The binder covers a mostly helical surface on the C-terminal domain of a TetR family transcriptional regulator from Burkholderia cenocepacia. The patch is largely nonpolar, with a few charged side chains and an adjoining loop.

Target sequence: MKGRMVALIKRGVAQGRIDGSLKPDLVATWLLALAEGAVGRVVFEPGFKPRAHRAMLRTIIRRMLKPQ

The binder is an antibody Fv with heavy (HC) and light (LC) chains, each numbered sequentially. Residues without a chain label belong to the target.

Starting design: VH: QVQLKESGPGLVAPSQSLSITCTVSGLDIFIYSMNWVRQPPGKGLEWLGMIFSFGETLYNSTLKSRLSISKDNSKSQIFLKMNSLQTIDDARYYCVRLNLIQLKFDYWGQGTLVTVSA VL: QAVVTQESALTTSPGETVTLTCRSSTGDVKNSNYVNWVQEKPDHLFTGLIGATNNREPGVPARFSGSLIGDKAALTITGAQTEDEAIYFCALLLKDQIVFGGGTKLTVL

A model of the two together, with the target as the first chain:
């Protein structure tokens, strides 16, 4: 899974769609960790409100990847 | 090659504390949640607790007051501490990955035997 | 405290289909309980078989399948083999607690 995500990030960098200053392996690590964390909240935390948190998470990821 | 290897004291005196280390290779514990599970001799499995990717913990409600789970991402190690051991705590202790994206207990360590003796 | 109940023992023969069940004291078993099935072989060798009710682990033989049947979770072995002799545990998420069943000892004769 991580290897495929690294490949997609490298393609996005080459296409100018992802910030070229980012290290693809570290981006992949953080994206997977965020995904694990988000699912963990949904599954184990009954009061967790996923719609608001999903929107915020999407915004964080978009800003992180945006070319400068 | 994923490997989970538990290392513990073997023998613990009653009322003392247990510390077990799980050393992980082949996967990144920064990403994945890790669990502790035990099996008393001749009995079934008991979930003890877990540590999430960002370090938050969740414990078996009946044991919560005696348990502490932590990790060191840089050393790829997960730690279990249990206080006030008694003979009822005799068990083989396992670290186990729960892959939350796929919701599977997929990788198990070989376990380490802990005996509480007077 | 919630209790997860499995058959204590079942006997089958090579080539037969056997179904192991997993029941919760708290109510019907649903997909939201994220049923896991785990196999124990000597000496303390644990292997994950199935997660999320029916999602088979890579490398697990296709004869193993998971489902919900009535109010229970089920592990079905279609065409049992002698190497399937083992203890099988289910695990359920019940609120914020992971609860294992007592285990089913499967004998293949």
């Amino acid at each position: 899974m991580k290897g495929r995500m690294v490949a997609l990030i490298k393609r996005g960098v080459a296409q100018g769609r992802i910030d070229g200053s980012l290290k693809p392996d570290l981006v992949a690590t953080w994206l997977l960790a965020l995904a694990e964390g988000a699912v963990g909240r949904v599954v184990f935390e009954p009061g967790f409100k996923p719609r608001a948190h999903r929107a915020m998470l999407r915004t964080i990821i978009r800003r992180m990847l945006k070319p400068q | 090659q994923v490997q989970l290897k538990e290392s513990g004291p073997g023998l613990v005196a009653p009322s003392q504390s247990l510390s077990i280390t799980c050393t992980v290779s082949g996967l990144d514990i920064f990403i994945y949640s890790m669990n502790w599970v035990r099996q008393p001799p001749g009995k079934g499995l008991e979930w003890l607790g877990m540590i999430f990717s960002f370090g938050e913990t969740l414990y078996n409600s009946t044991l919560k007051s005696r348990l502490s789970i932590s990790k060191d991402n840089s050393k790829s190690q997960i730690f279990l501490k249990m206080n006030s051991l008694q003979t009822i705590d005799d068990a083989r202790y396992y670290c186990v990955r729960l892959n939350l994206i796929q919701l599977k207990f997929d990788y198990w360590g070989q376990g380490t035997l802990v005996t509480v003796s007077a | 405290q919630a209790v997860v109940t499995q058959e204590s023992a079942l006997t089958t023969s090579p080539g037969e289909t056997v179904t192991l069940t997993c029941r919760s004291s708290t109510g019907d078993v649903k997909n939201s309980n994220y049923v896991n099935w785990v196999q124990e072989k000597p000496d303390h060798l644990f292997t994950g078989l199935i997660g999320a009710t029916n999602n088979r682990e890579p490398g697990v033989p296709a004869r193993f399948s998971g489902s919900l049947i009535g109010d229970k979770a089920a592990l079905t072995i279609t065409g049992a083999q002698t190497e399937d002799e083992a203890i099988y545990f289910c695990a359920l998420l019940l609120k914020d607690q992971i609860v294992f069943g007592g285990g089913t000892k499967l004998t293949v004769l």

All structures and binding effects here are computed estimates, and none has been measured.

## HC position 98

Is HC L98W enhancing, neutral or detrimental for affinity?

Prediction: Detrimental, relative to the starting design. In CDR-H3, HC Leu98 rests against Phe44. Tryptophan cannot be placed with confidence, perhaps because its double ring is too large for the space.

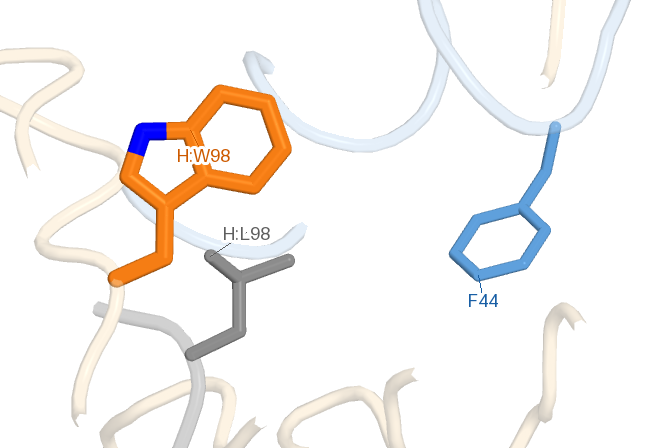
HC L98W near Phe44, with the old side chain gray, the new one orange and the target's residues blue. Each close-up shows one of several predicted models, with close polar atoms joined by dashes; the text follows the consensus of the predictions, so the two can differ.

## LC positions 93 and 96

Is LC L93K/D96R expected to raise or lower affinity?

Prediction: Raise it, and both substitutions are carried forward. In CDR-L3, LC Lys93 preserves the leucine's packing on Val43 and Phe44 and adds a hydrogen bond to the Val43 backbone. LC Asp96 only grazes Phe44, whereas arginine bonds to that residue's backbone and lies against Pro46. HC Leu100 loses its packing on Glu36.

Long, positive side chains plausibly suit the exposed carbonyls at this helix end, though neither substitution can be credited separately.

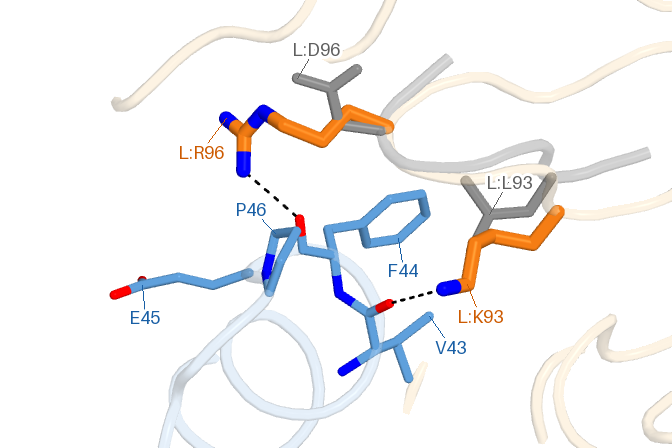
LC L93K/D96R with Val43, Phe44, Glu45 and Pro46.

## HC position 33

Could you say whether HC S33D is favourable for binding?

Prediction: No, strongly unfavourable. HC Ser33 in CDR-H1 sits just within reach of Glu36, and aspartate finds no reliable placement. Extra bulk may be the trouble, compounded by a negative charge beside the glutamate.

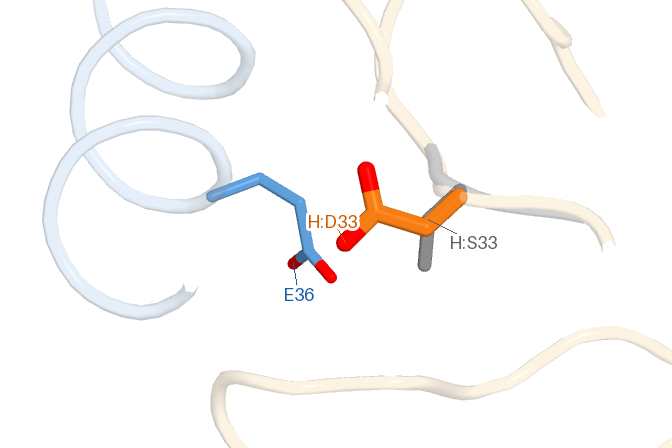
HC S33D beside Glu36.

## HC position 31

Should HC I31R bind worse than the best design so far?

Prediction: Yes, worse. Arginine in CDR-H1 still touches Thr29 and Leu32, as isoleucine does. Packing on Glu36 is lost by HC Tyr32 and regained by HC Leu100. These contacts leave the decline unclear, but a compact nonpolar side chain may fit better.

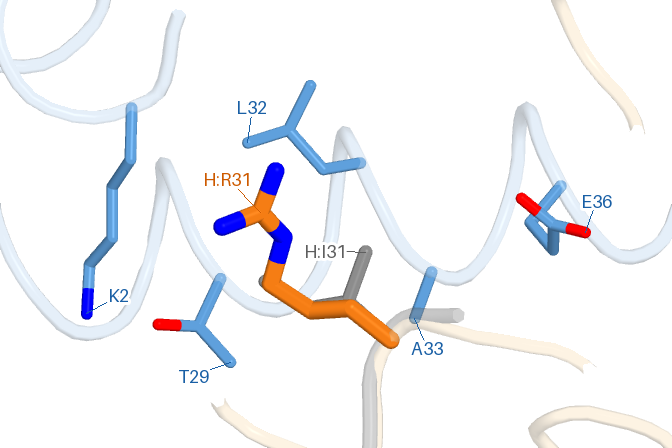
HC I31R with Thr29, Leu32 and Glu36.

## HC position 100

What is the binding consequence of HC L100S?

Prediction: Decline. Serine in CDR-H3 retains the backbone hydrogen bond to Glu36 and the contact with Val39. It even adds another hydrogen bond to Glu36, while HC Leu103 gains packing on Val43. These gains apparently cannot replace leucine's larger nonpolar surface.

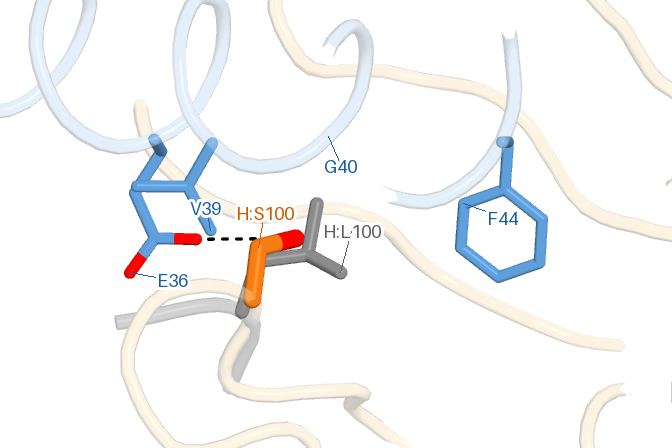
HC L100S with Glu36, Val39, Gly40 and Phe44.

## HC position 30

Would HC F30W be preferred over the best design so far?

Prediction: No, it binds less well. Either ring in CDR-H1 covers Thr29, Trp30 and Ala33. With tryptophan, however, HC Phe54 trades Trp30 and Ala33 for Gly37 and Arg41, and HC Leu100 picks up Glu36. The larger ring may push its neighbour out of a better position.

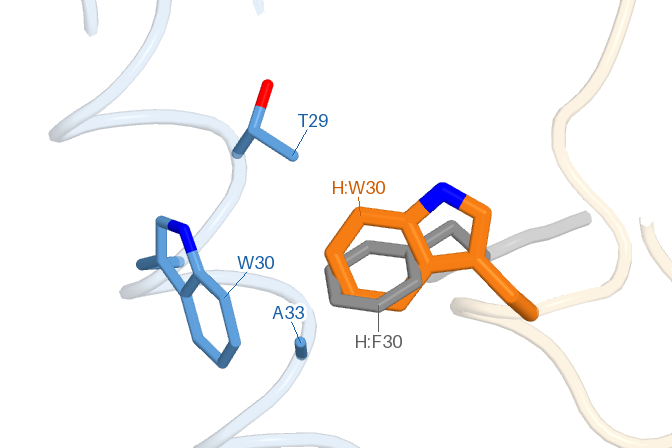
HC F30W against Thr29, Trp30 and Ala33.

## HC position 99

How would you classify the effect of HC N99M on affinity?

Prediction: Enhancing, so it joins the best design so far. HC Asn99 in CDR-H3 hardly meets Glu36, while the longer methionine reaches Met1. This nonpolar contact may outweigh the accompanying loss of HC Leu98's packing on Phe44.

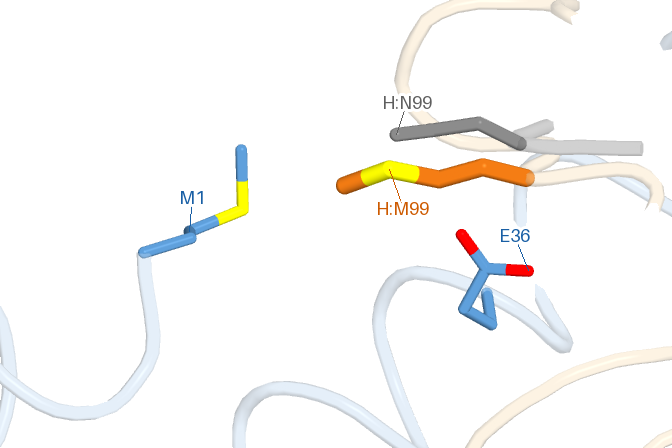
HC N99M with Met1 and Glu36.

## HC positions 30 and 54

Is HC F30M/F54I expected to enhance or reduce affinity?

Prediction: Reduce it sharply. HC Met30 holds on to Trp30 but gives up Thr29 and Ala33. In CDR-H2, HC Ile54 leaves Trp30 and Ala33 and only brushes Arg41. HC Met99 also loses Met1. Removing both rings probably uncovers too much of the helix, though the cost cannot be divided between them.

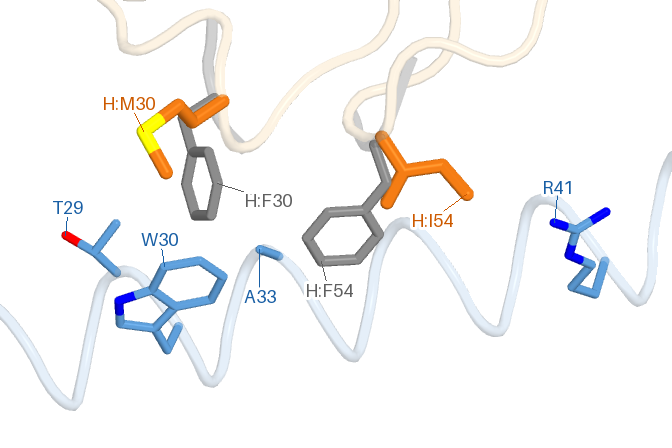
HC F30M/F54I with Thr29, Trp30, Ala33 and Arg41.

## HC positions 31 and 52

Is HC I31N/F52M a favourable change for binding the target?

Prediction: No, it is highly unfavourable. HC Asn31 stays against Leu32 but exchanges packing on Thr29 for a hydrogen bond to its backbone. In CDR-H2, HC Phe52 leans on Phe44, while methionine merely skims Gly40. HC Tyr32 also loses Glu36. The new bond seems poor compensation for so much lost packing.

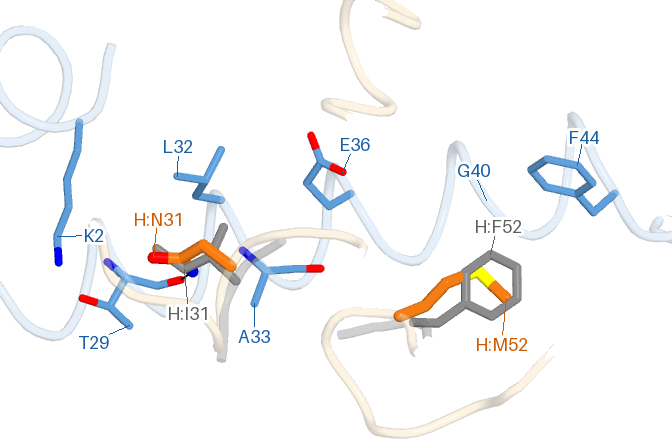
HC I31N/F52M with Thr29, Leu32, Gly40 and Phe44.

## HC position 53

May I ask whether HC S53N should weaken binding?

Prediction: No, it should bind better, and it is kept. HC Ser53 in CDR-H2 makes only glancing contact with Ala33 and Gly37. Asparagine hydrogen-bonds to the Ala33 backbone. Its amide seems just long enough to get there without disturbing neighbouring contacts.

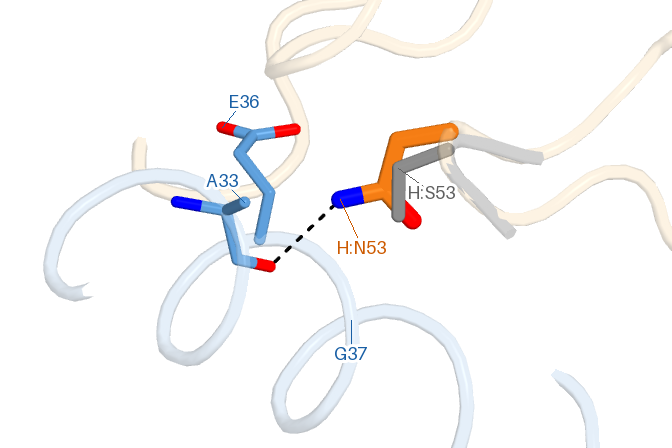
HC S53N with Ala33, Glu36 and Gly37.

## LC position 28

What change in binding follows LC D28A?

Prediction: None, or close to it, so aspartate stays. Neither side chain at this CDR-L1 position touches the target consistently, which probably explains why the charge matters little.

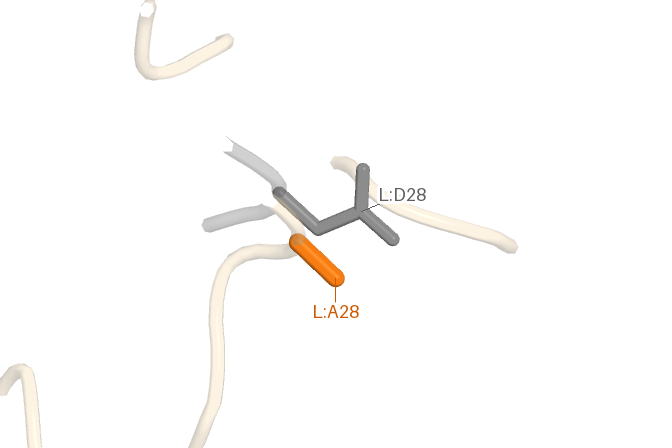
LC D28A, with no target residue close enough to draw.

## LC position 55

Would LC N55K be preferred for engaging the target?

Prediction: No, it binds about as well as the best design so far, which stands. Asparagine and lysine in CDR-L2 both lack a lasting target contact. HC Leu100 regains packing on Glu36, without evident benefit.

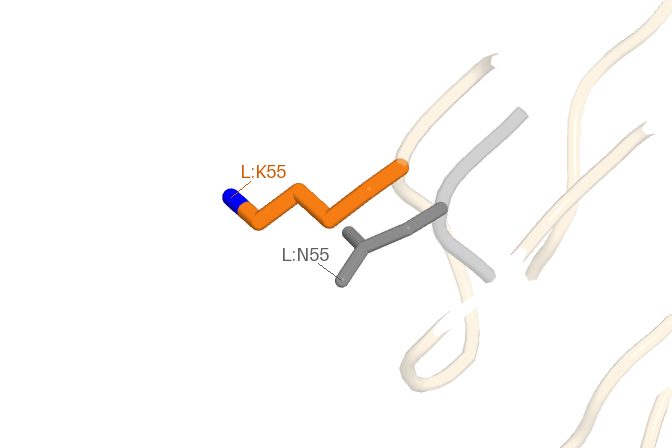
LC N55K, with no target residue within drawing range.

## LC position 35

Does LC V35A count as enhancing, neutral or detrimental?

Prediction: Neutral, and valine is retained. Neither valine nor alanine engages the target steadily from this CDR-L1 site, so trimming the side chain presumably costs the interface little.

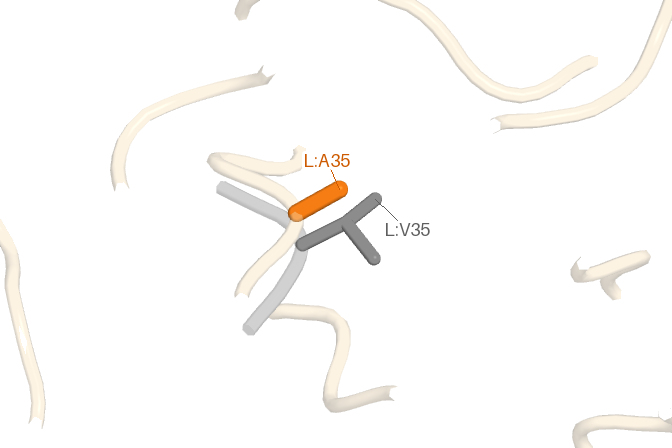
LC V35A, with no target residue near enough to show.

## HC position 54

Is HC F54L expected to strengthen or weaken binding?

Prediction: Weaken it. HC Phe54 lies against Trp30 and Ala33, while leucine holds no stable contact. Isoleucine also loses this patch in the earlier double variant, suggesting that it takes the reach and flat face of a ring.

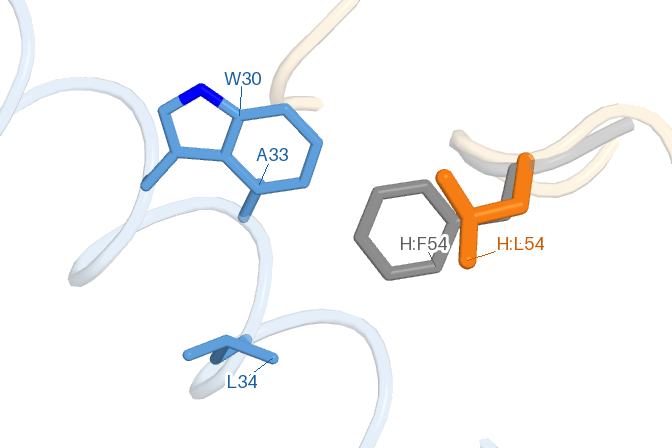
HC F54L with Trp30, Ala33 and Leu34.

## HC position 33 again

Could you tell me whether HC S33R favours binding?

Prediction: No, it is very unfavourable. Arginine turns serine's faint touch on Glu36 into a hydrogen bond to its backbone, and HC Leu100 gains Gly40. However, HC Ile101 loses both its packing on Ala35 and its backbone bond to Glu36. Since either charge fares badly here, limited room is the likelier common cause.

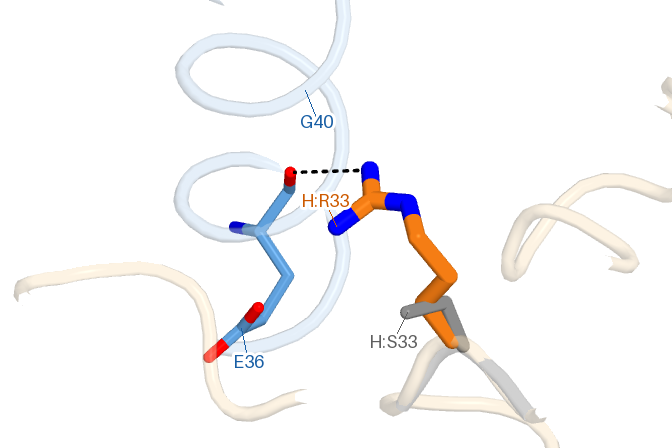
HC S33R with Glu36 and Gly40.

## HC position 31 again

Should HC I31N alone bind worse than the best design so far?

Prediction: Yes, worse. Asparagine bonds to the Ala33 backbone but gives up isoleucine's packing on Thr29 and Leu32. As with arginine, a polar side chain seems a poor match. The drop is smaller than for HC I31N/F52M, hinting that losing HC Phe52 also hurts, although the two variants have different backgrounds.

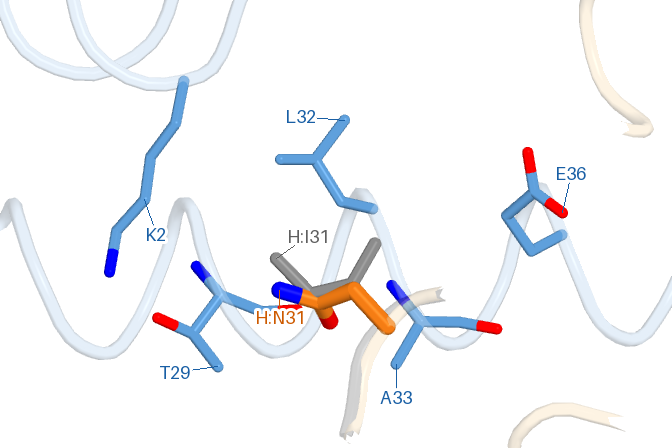
HC I31N with Thr29, Leu32 and Ala33.

## HC position 53 again

How would you sum up the effect of HC N53W on binding?

Prediction: A steep decline. Like asparagine, tryptophan bonds to the Ala33 backbone, and it adds packing on Trp30 and Ala33. Meanwhile HC Phe54 loses Ala33 and meets Arg41. The bulky ring probably competes for space that the phenylalanine uses better.

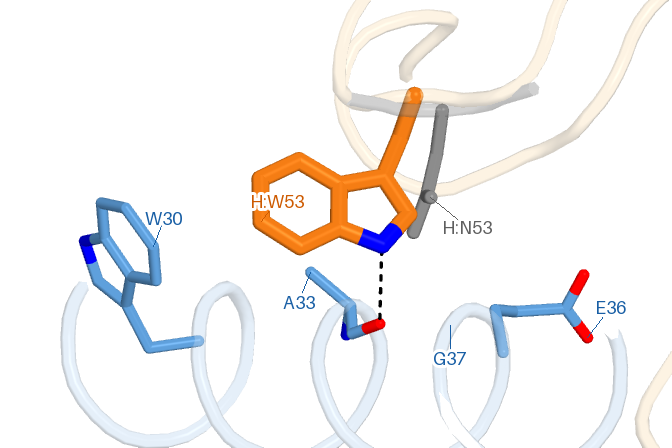
HC N53W with Trp30, Ala33, Glu36 and Gly37.

## What the predictions favor

The best design overall combines LC L93K/D96R with HC S53N/N99M. It is predicted to bind far better than the starting design, with moderate confidence in the modelled interface.

Final design: VH: QVQLKESGPGLVAPSQSLSITCTVSGLDIFIYSMNWVRQPPGKGLEWLGMIFNFGETLYNSTLKSRLSISKDNSKSQIFLKMNSLQTIDDARYYCVRLMLIQLKFDYWGQGTLVTVSA VL: QAVVTQESALTTSPGETVTLTCRSSTGDVKNSNYVNWVQEKPDHLFTGLIGATNNREPGVPARFSGSLIGDKAALTITGAQTEDEAIYFCALKLKRQIVFGGGTKLTVL

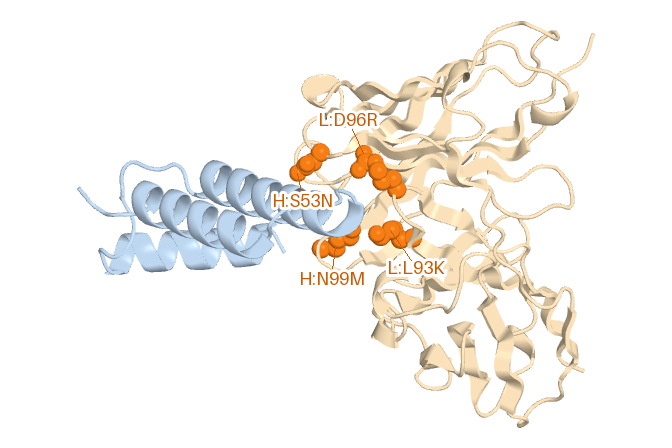
The whole final complex, with the target pale blue, the binder pale orange and side chains that differ from the start as orange spheres.

Along the helix from Thr29 to Ala33, the predictions favor phenylalanines at HC 30 and 54 and nonpolar isoleucine at HC 31. In the middle, HC Leu100 and HC Ile101 bond to Glu36 through backbone atoms while covering Val39 and Ala35, and HC Tyr32 packs on Glu36. Phe44 is surrounded by HC Met50, HC Phe52, HC Leu58 and LC Ile98, and Val43 meets HC Leu103 and LC Tyr34.

Around this core, the predictions favor a modest amide at HC 53, methionine at HC 99, and the long, basic pair at LC 93 and 96 reaching the backbone of Val43 and Phe44. HC 33 appears best left small.

They disfavor tryptophan at HC 30, 53 or 98, and hydrogen bonds gained at the expense of nonpolar packing. The substitutions tried away from the interface, at LC 28, 35 and 55, make little predicted difference.